# Replacements in an antibody Fv directed at a bacterial toxin

The surface covered by the antibody Fv lay on a bacterial toxin, whose sequence here may represent a single domain. It comprised a loop rich in basic residues, adjoining strands bearing hydrophobic side chains and arginines, and residues near the C terminus. All structures and binding outcomes below were predicted computationally, and none was measured.

Target sequence: MLSRKLKIVAIYKLSPRAEQDLIDIYQRGLQQWGARQAESYQREIISCFHLLTENPEMGRKVSIRPQLQLHEIKPYIIFYRKFSYGVRIARILYKNRLVEKHI

Starting design: VH: EVQLVQSGAEVKKPGSSVKVSCKASGGTLIIDVTSWVRQAPGQGLEWMGGILPIFGETNYAQKFQGRVTITADESTSTAYMELSSLRSEDTAVYYCARYPIDGDPRYIWGQGTLVTVSS VL: NFMLTQPHSVSESPGKTVTISCTRSSGSISSNDVYWYQQRPGSAPTTVIYRNNERPSGVPDRFSGSIDSSSNSASLTISGLKTEDEADYYCQSDDDETDVAVFGGGTKLTVL

HC and LC denote the binder's heavy and light chains, each numbered sequentially rather than by an antibody convention. Initially, CDR-H3 and CDR-L3 met the target loop from R60 to Q67, while CDR-H2 rested on the strands around target F79. A script chose the replacements, and each variant was built from and compared with the best design so far.

## 1. HC E57D and HC N59I

In CDR-H2, E57 formed salt bridges with target R65 and R81, while N59 lay against target R65 and hydrogen-bonded to the I64 backbone. Predicted binding was weaker, and the starting design was kept. HC D57 bridged only to R65, probably being too short to reach R81. HC I59 still touched R65, but its nonpolar side chain could not supply the hydrogen bond. Either loss may have mattered.

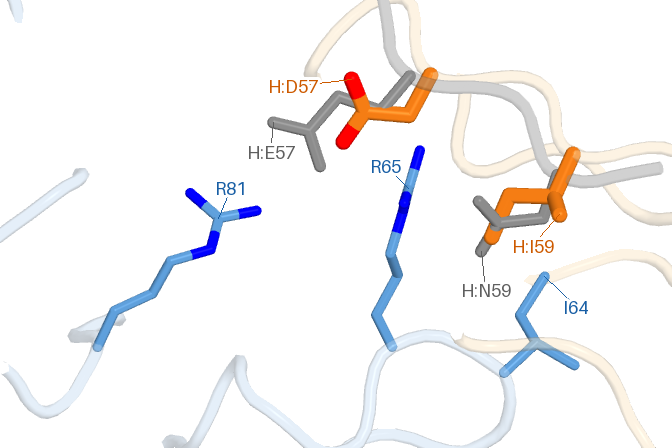
HC E57D and N59I beside target I64, R65 and R81, with old side chains gray, new ones orange and target residues blue. Throughout, dashed lines are the polar contacts of just the one model drawn; the description keeps to bonds found in a majority of the models.

## 2. HC L52I and HC I101D

L52 in CDR-H2 grazed target V62, R65 and L68. I101 in CDR-H3 rested on target F79, and its backbone hydrogen-bonded to target R60. The pair was predicted to diminish binding greatly and was discarded. No reliable pose emerged. A carboxylate beside an aromatic surface was a plausible cause, although the altered branching at HC 52 could have contributed.

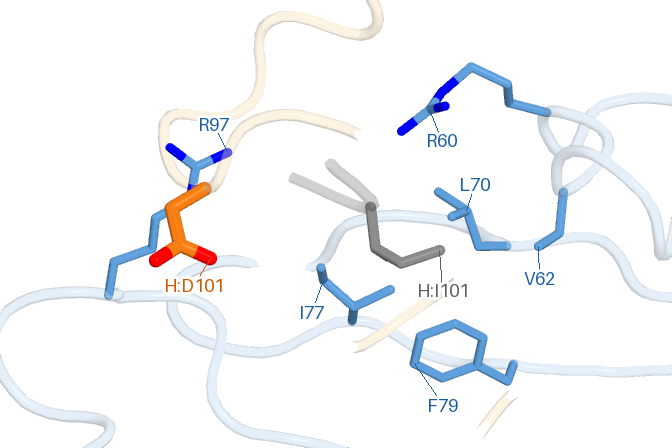
HC I101D, superimposed on the earlier pose, near target R60, I77 and F79.

## 3. HC Y99E and LC D95F

Y99 in CDR-H3 hydrogen-bonded to target R60 and lay against S63, whereas D95 in CDR-L3 only brushed target P66. The variant scored far below the starting design and was dropped. Its placement was uncertain. Glutamate might complement a nearby arginine, but it probably could not replace the packing of the tyrosine ring; the phenylalanine's effect was not separated.

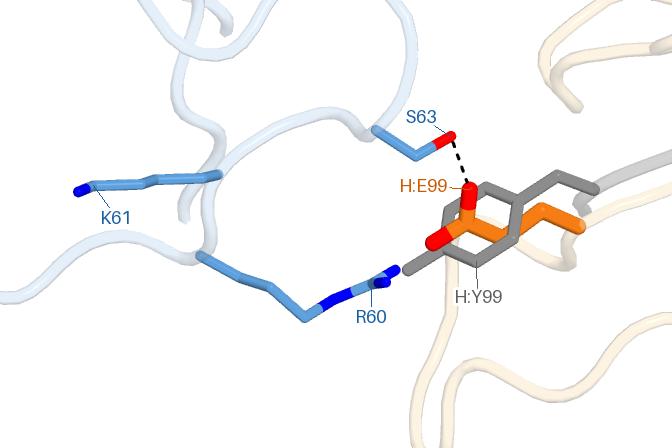
HC Y99E with target R60, K61 and S63.

## 4. HC I54V and HC D102V

I54 in CDR-H2 contacted target F79 and L93, and D102 in CDR-H3 leaned on target K95. Predicted binding was reduced, so the starting design stood. The shorter HC V54 kept L93 but lost F79, while HC V102 touched target I77 as well as K95. HC Y99 also lost its bond to target R60. The losses apparently outweighed the added hydrophobic contact.

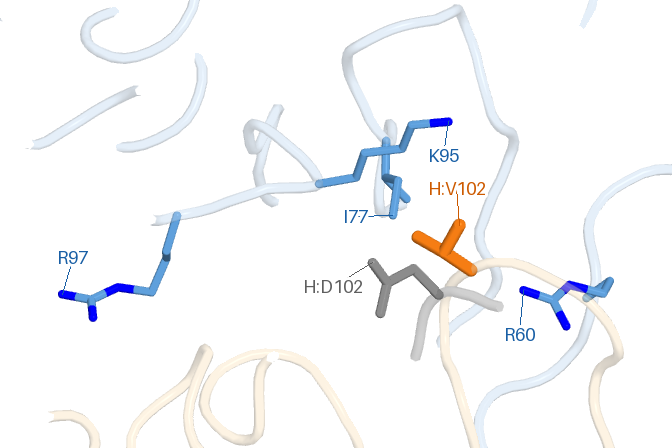
HC D102V among target R60, I77, K95 and R97.

## 5. LC D99Y and LC V100Y

In CDR-L3, D99 formed a salt bridge with target R65 and also touched P66, while V100 had no persistent contact. The two tyrosines were predicted to destabilize the complex severely and were rejected. The binder could not be positioned with confidence. Removing the charge facing R65, crowding the loop with two rings, or both could account for this.

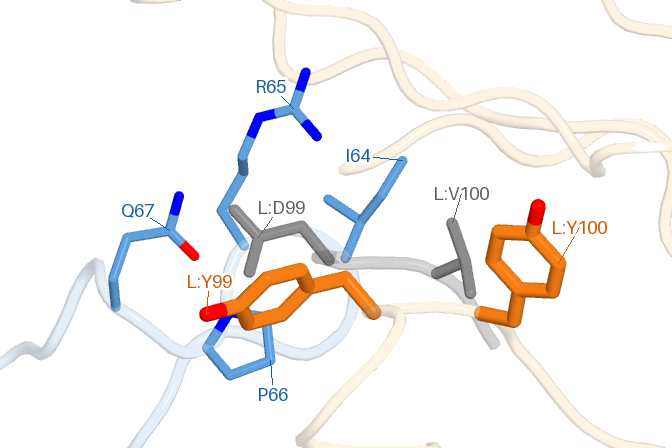
LC D99Y and V100Y alongside target I64, R65, P66 and Q67.

## 6. HC P105D and LC A101V

P105 in CDR-H3 lay against target R60, and A101 in CDR-L3 just reached target I64. Predicted binding was much weaker, and neither replacement was kept. Without a dependable model of the complex, the cause remained open. Losing proline may have loosened CDR-H3, or valine may have been too bulky beside I64.

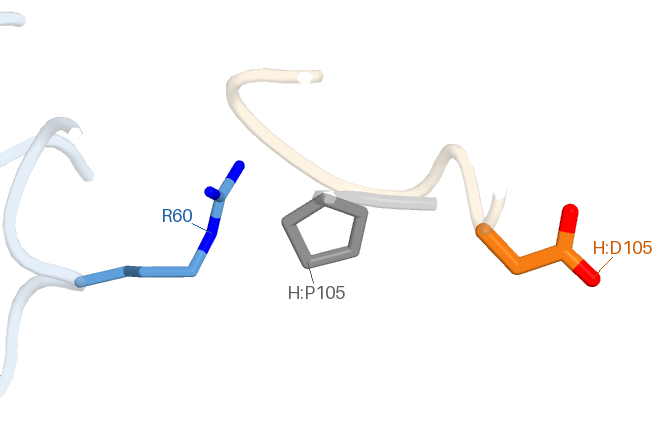
HC P105D, overlaid on the earlier pose, beside target R60.

## 7. LC E97I and LC V100G

Both positions lay in CDR-L3, where E97 made only glancing contact with target Q67 and V100 had no steady partner. The pair was predicted to boost binding, and this variant became the best design so far.

The LC I97 backbone hydrogen-bonded to Q67, and LC G100 formed a backbone-to-backbone bond with target I64. LC D99 also engaged Q67, and HC I31 reached target L98. In exchange, HC Y99 and P105 lost contacts with target R60, as did LC D96 with target P66. Glycine's flexibility and small size may have let the two main chains meet, although neither replacement was tested alone.

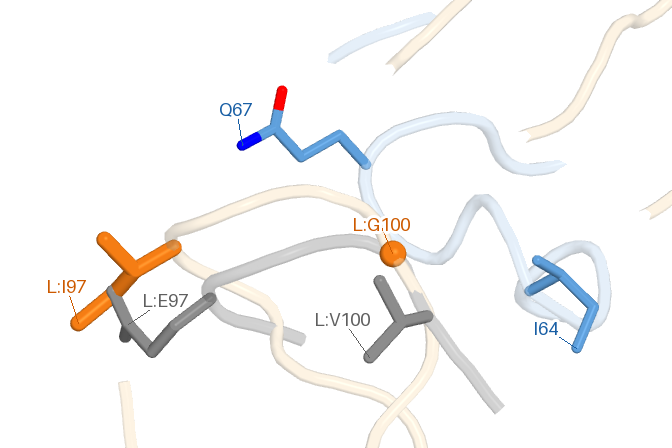
LC V100G and E97I with target I64 and Q67.

## 8. HC T28N and LC A101V

The backbone of T28 in CDR-H1 hydrogen-bonded to target E100, and LC A101 now sat against target I64. This variant scored far below variant 7 and was set aside. HC N28 only skimmed target K95, N96 and R97, and LC V101 scarcely met target S63 and I64. Some contacts formed elsewhere, but the losses included the bond from LC D94 to the I64 backbone. The larger valine, also present in variant 6, may have disturbed the fit of CDR-L3.

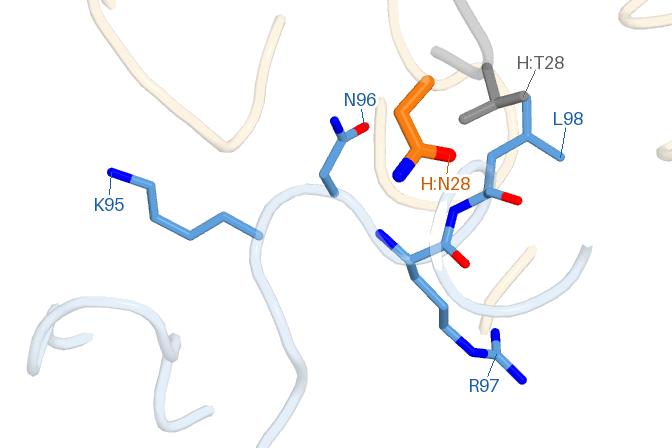
HC T28N near target K95, N96, R97 and L98, with the old binder superimposed on the new pose.

## 9. HC E57D and HC I101E

HC E57 paired with target R65 and R81, while HC I101 contacted target F79 and bonded to R60 through its backbone. Predicted binding was sharply reduced, leaving variant 7 in place. No trustworthy pose was obtained. The likely liabilities echoed variants 1 and 2: a shortened acid facing the arginines and a charge against F79.

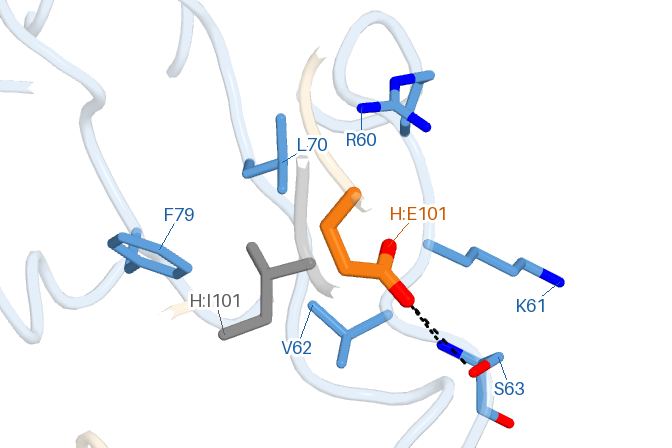
HC I101E near target R60, V62, S63 and F79.

## 10. HC L52D and HC Y107D

HC L52 lightly touched target R65 and L68, and Y107 in CDR-H3 hydrogen-bonded to target S63. The aspartates were predicted to diminish binding markedly and were not retained. The binding geometry was unresolved. Aspartate probably lacked the reach to replace tyrosine's bond, and a partly buried charge near L68 may have added a penalty.

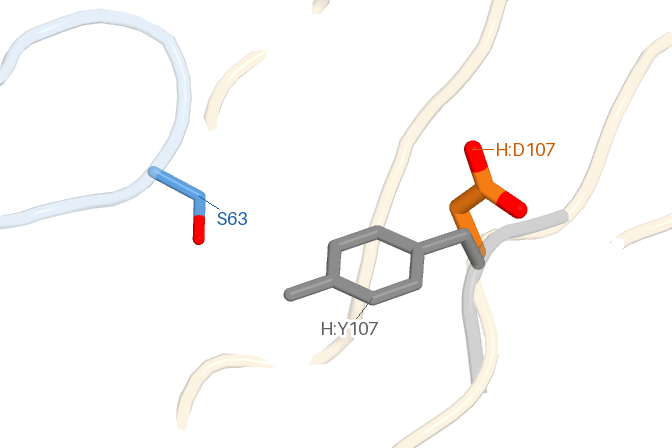
HC Y107D, placed on the earlier pose, beside target S63.

## 11. HC G26I and HC F55Y

G26 in CDR-H1 had no stable contact, whereas F55 in CDR-H2 nestled among target L68, F79, A90 and R91. Predicted binding was far weaker, and variant 7 was kept. The complex could not be modelled reliably. The largely nonpolar site may not have accommodated tyrosine's hydroxyl, or CDR-H1 may have needed the backbone freedom of glycine.

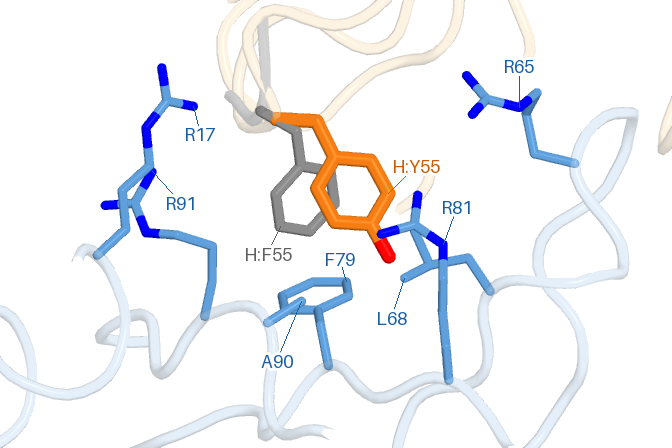
HC F55Y, overlaid on the earlier pose, among target L68, F79, A90 and R91.

## 12. HC I101D and HC D102V

HC I101 engaged target F79 and R60, while HC D102 had only marginal contacts with target R60, I77, K95 and L98. The combination was predicted to destabilize the complex greatly and was discarded. It yielded no convincing pose. As in variants 2 and 9, an acid occupied HC 101, making it the likelier cause.

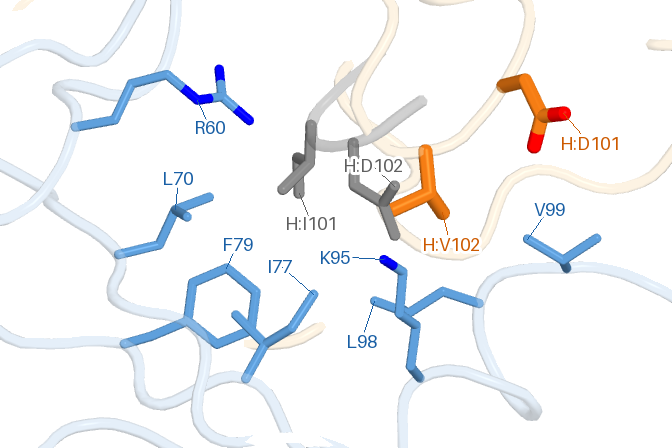
HC I101D and D102V, superimposed on the earlier pose, near target R60, I77, F79 and L98.

## 13. HC T28N and HC T34I

In CDR-H1, T28 bonded through its backbone to target E100, and T34 made no consistent contact. Predicted binding was improved, and both replacements were carried forward.

The contacts did not explain the gain: HC N28 only grazed target R97, HC I34 had no steady partner, and HC I31 lost target L98. Isoleucine may have improved packing within the antibody. The result also pointed toward LC A101V as the liability in variant 8, unless T34I compensated for T28N here.

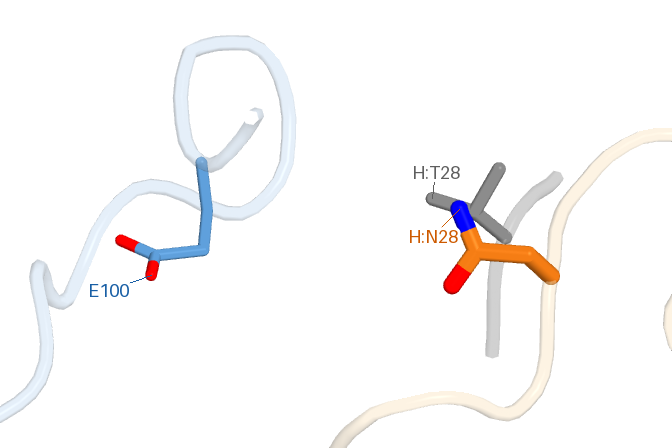
HC T28N with target E100.

## 14. HC N28T and LC G100V

These replacements restored two starting residues. HC N28 had brushed target R97, and LC G100 had shared a main-chain hydrogen bond with target I64. The variant scored far below variant 13, which remained the best design so far. HC T28 contacted target V99, but LC V100 lost the hydrogen bond and HC Y99 no longer rested on I64. Together with variant 7, this suggested that glycine allowed a closer fit to the target loop.

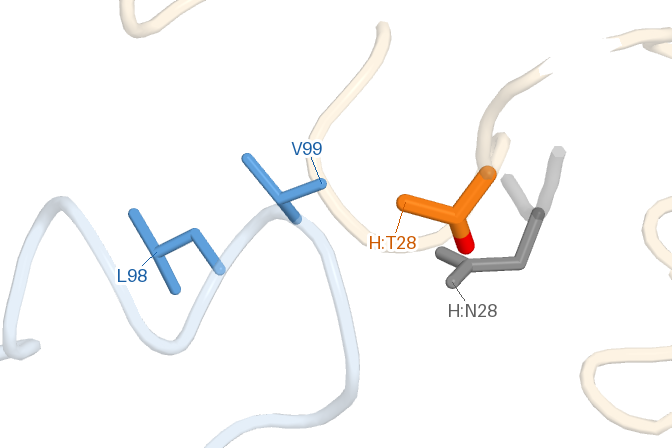
HC N28T beside target L98 and V99.

## 15. LC D94Y and LC D95W

In CDR-L3, D94 hydrogen-bonded to the target I64 backbone and lay against I64 and P66, while D95 scarcely reached P66. Predicted binding was greatly reduced, and the pair was rejected. No pose could be assigned confidently. The aromatic side chains probably sacrificed a short polar contact and overfilled the space beside the target loop.

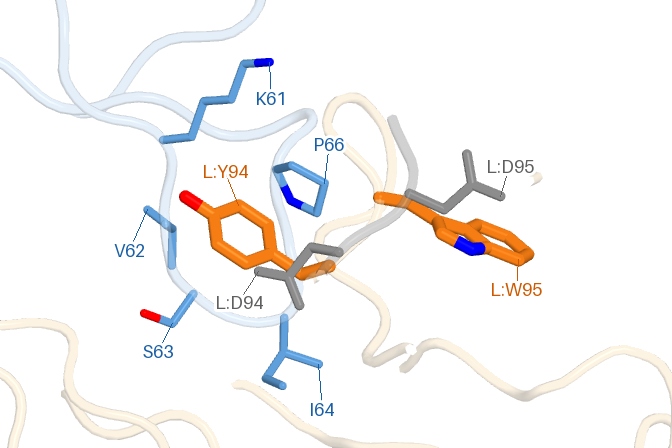
LC D94Y and D95W, placed on the earlier pose, near target K61, S63, I64 and P66.

## 16. HC D102V and HC D104G

In CDR-H3, D102 now formed a salt bridge with target R97, which D104 touched only lightly. Removing both acids was predicted to stabilize the complex, and the variant became the best design so far.

HC V102 settled against target I77 and L98 and bonded to R60 through its backbone, while HC G104 had no lasting contact. HC I31 gained target L98 and E100, and HC R98 formed a salt bridge with E100. Contacts from HC I54 to target R91 and from LC A101 to target I64 were lost. Valine plausibly suited the hydrophobic patch, with glycine perhaps helping the loop adjust. Its showing in variants 4 and 12 may have reflected the accompanying replacements or the earlier backgrounds.

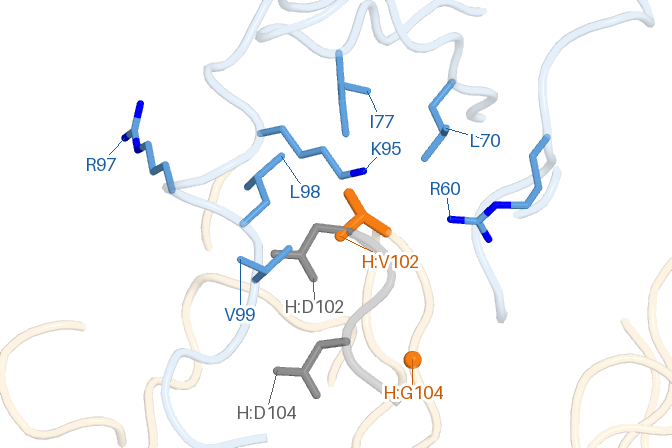
HC D102V and D104G near target R60, I77, R97 and L98.

## 17. HC I101D and LC N53S

HC I101 still contacted target F79 and bonded to R60, whereas N53 in CDR-L2 had no regular contact. Predicted binding was much weaker, so variant 16 was retained. HC D101 kept the backbone bond and added a salt bridge to R60 and hydrogen bonds to target S63, but it left F79. HC I31 and R98 lost their hold on target L98 and E100, and LC S53 remained unengaged. The new polar contacts apparently could not repay the lost packing and the cost of desolvating aspartate.

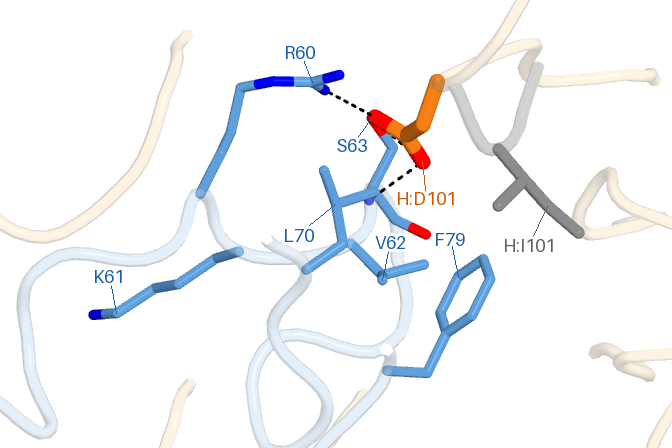
HC I101D among target R60, V62, S63 and F79.

## 18. HC E57Y and LC D94W

HC E57 formed a salt bridge with target R81, and LC D94 bonded to the target I64 backbone while touching P66. The variant scored far below variant 16 and was not adopted. The binder shifted, with HC Y57 against target I64 and R65 and LC W94 against target S63 and I64. Both polar interactions disappeared, and HC W47 lost I64. The large rings seemed to have displaced the binder from its earlier fit.

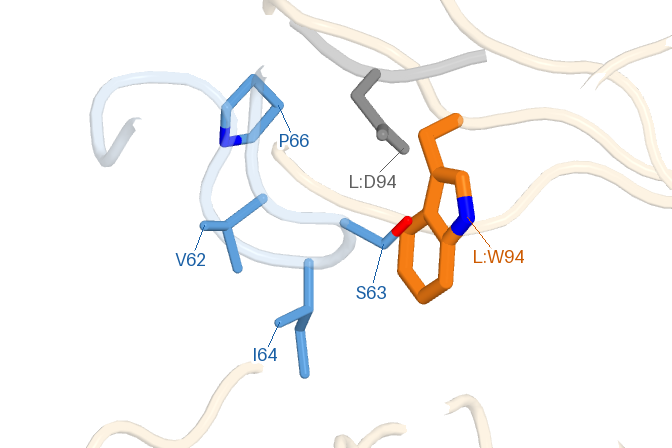
LC D94W with target V62, S63, I64 and P66.

## The final design and the target's preferences

Variant 16 was the best overall, with predicted binding far stronger than at the start. It carried HC T28N, T34I, D102V and D104G, together with LC E97I and V100G.

Final design: VH: EVQLVQSGAEVKKPGSSVKVSCKASGGNLIIDVISWVRQAPGQGLEWMGGILPIFGETNYAQKFQGRVTITADESTSTAYMELSSLRSEDTAVYYCARYPIVGGPRYIWGQGTLVTVSS VL: NFMLTQPHSVSESPGKTVTISCTRSSGSISSNDVYWYQQRPGSAPTTVIYRNNERPSGVPDRFSGSIDSSSNSASLTISGLKTEDEADYYCQSDDDITDGAVFGGGTKLTVL

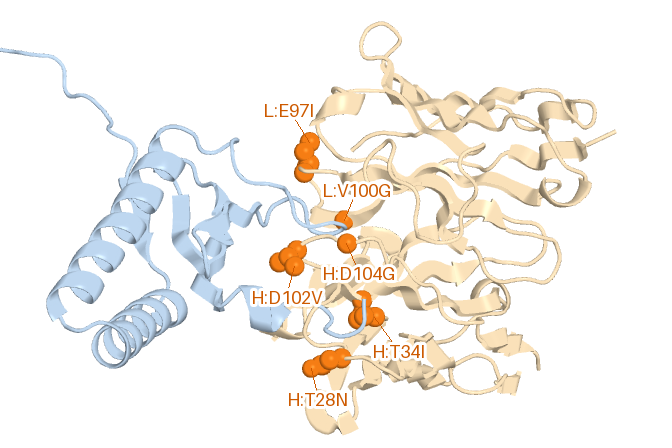
The final complex, with the target pale blue, the binder pale orange and side chains that differ from the start shown as orange spheres.

Because replacements came in pairs, preferences at single positions remained inferences. On the target strands, the predictions favored hydrophobic side chains: HC F55 against L68 and F79, HC I101 against F79, HC I54 against L93, and HC V102 against I77 and the nearby helical L98.

Along the target loop, they favored close backbone contact. Compact LC D94 and G100 hydrogen-bonded to the main chain of target I64, a residue also flanked by HC V33, W47 and Y99. Acids suited specific sites, with HC E57 facing target R81, LC D96 facing K61 and LC D99 facing R65, while HC R98 and R106 paired with target E100.

The predictions most consistently disfavored an acid at HC 101, despite the neighboring target R60. They also disfavored variants that shortened HC I54 or E57, enlarged LC G100 or A101, or put aromatic rings into CDR-L3. Overall, they favored nonpolar packing on the strands, small residues beside the loop backbone, and charge only where it reached a partner without displacing a hydrophobic contact.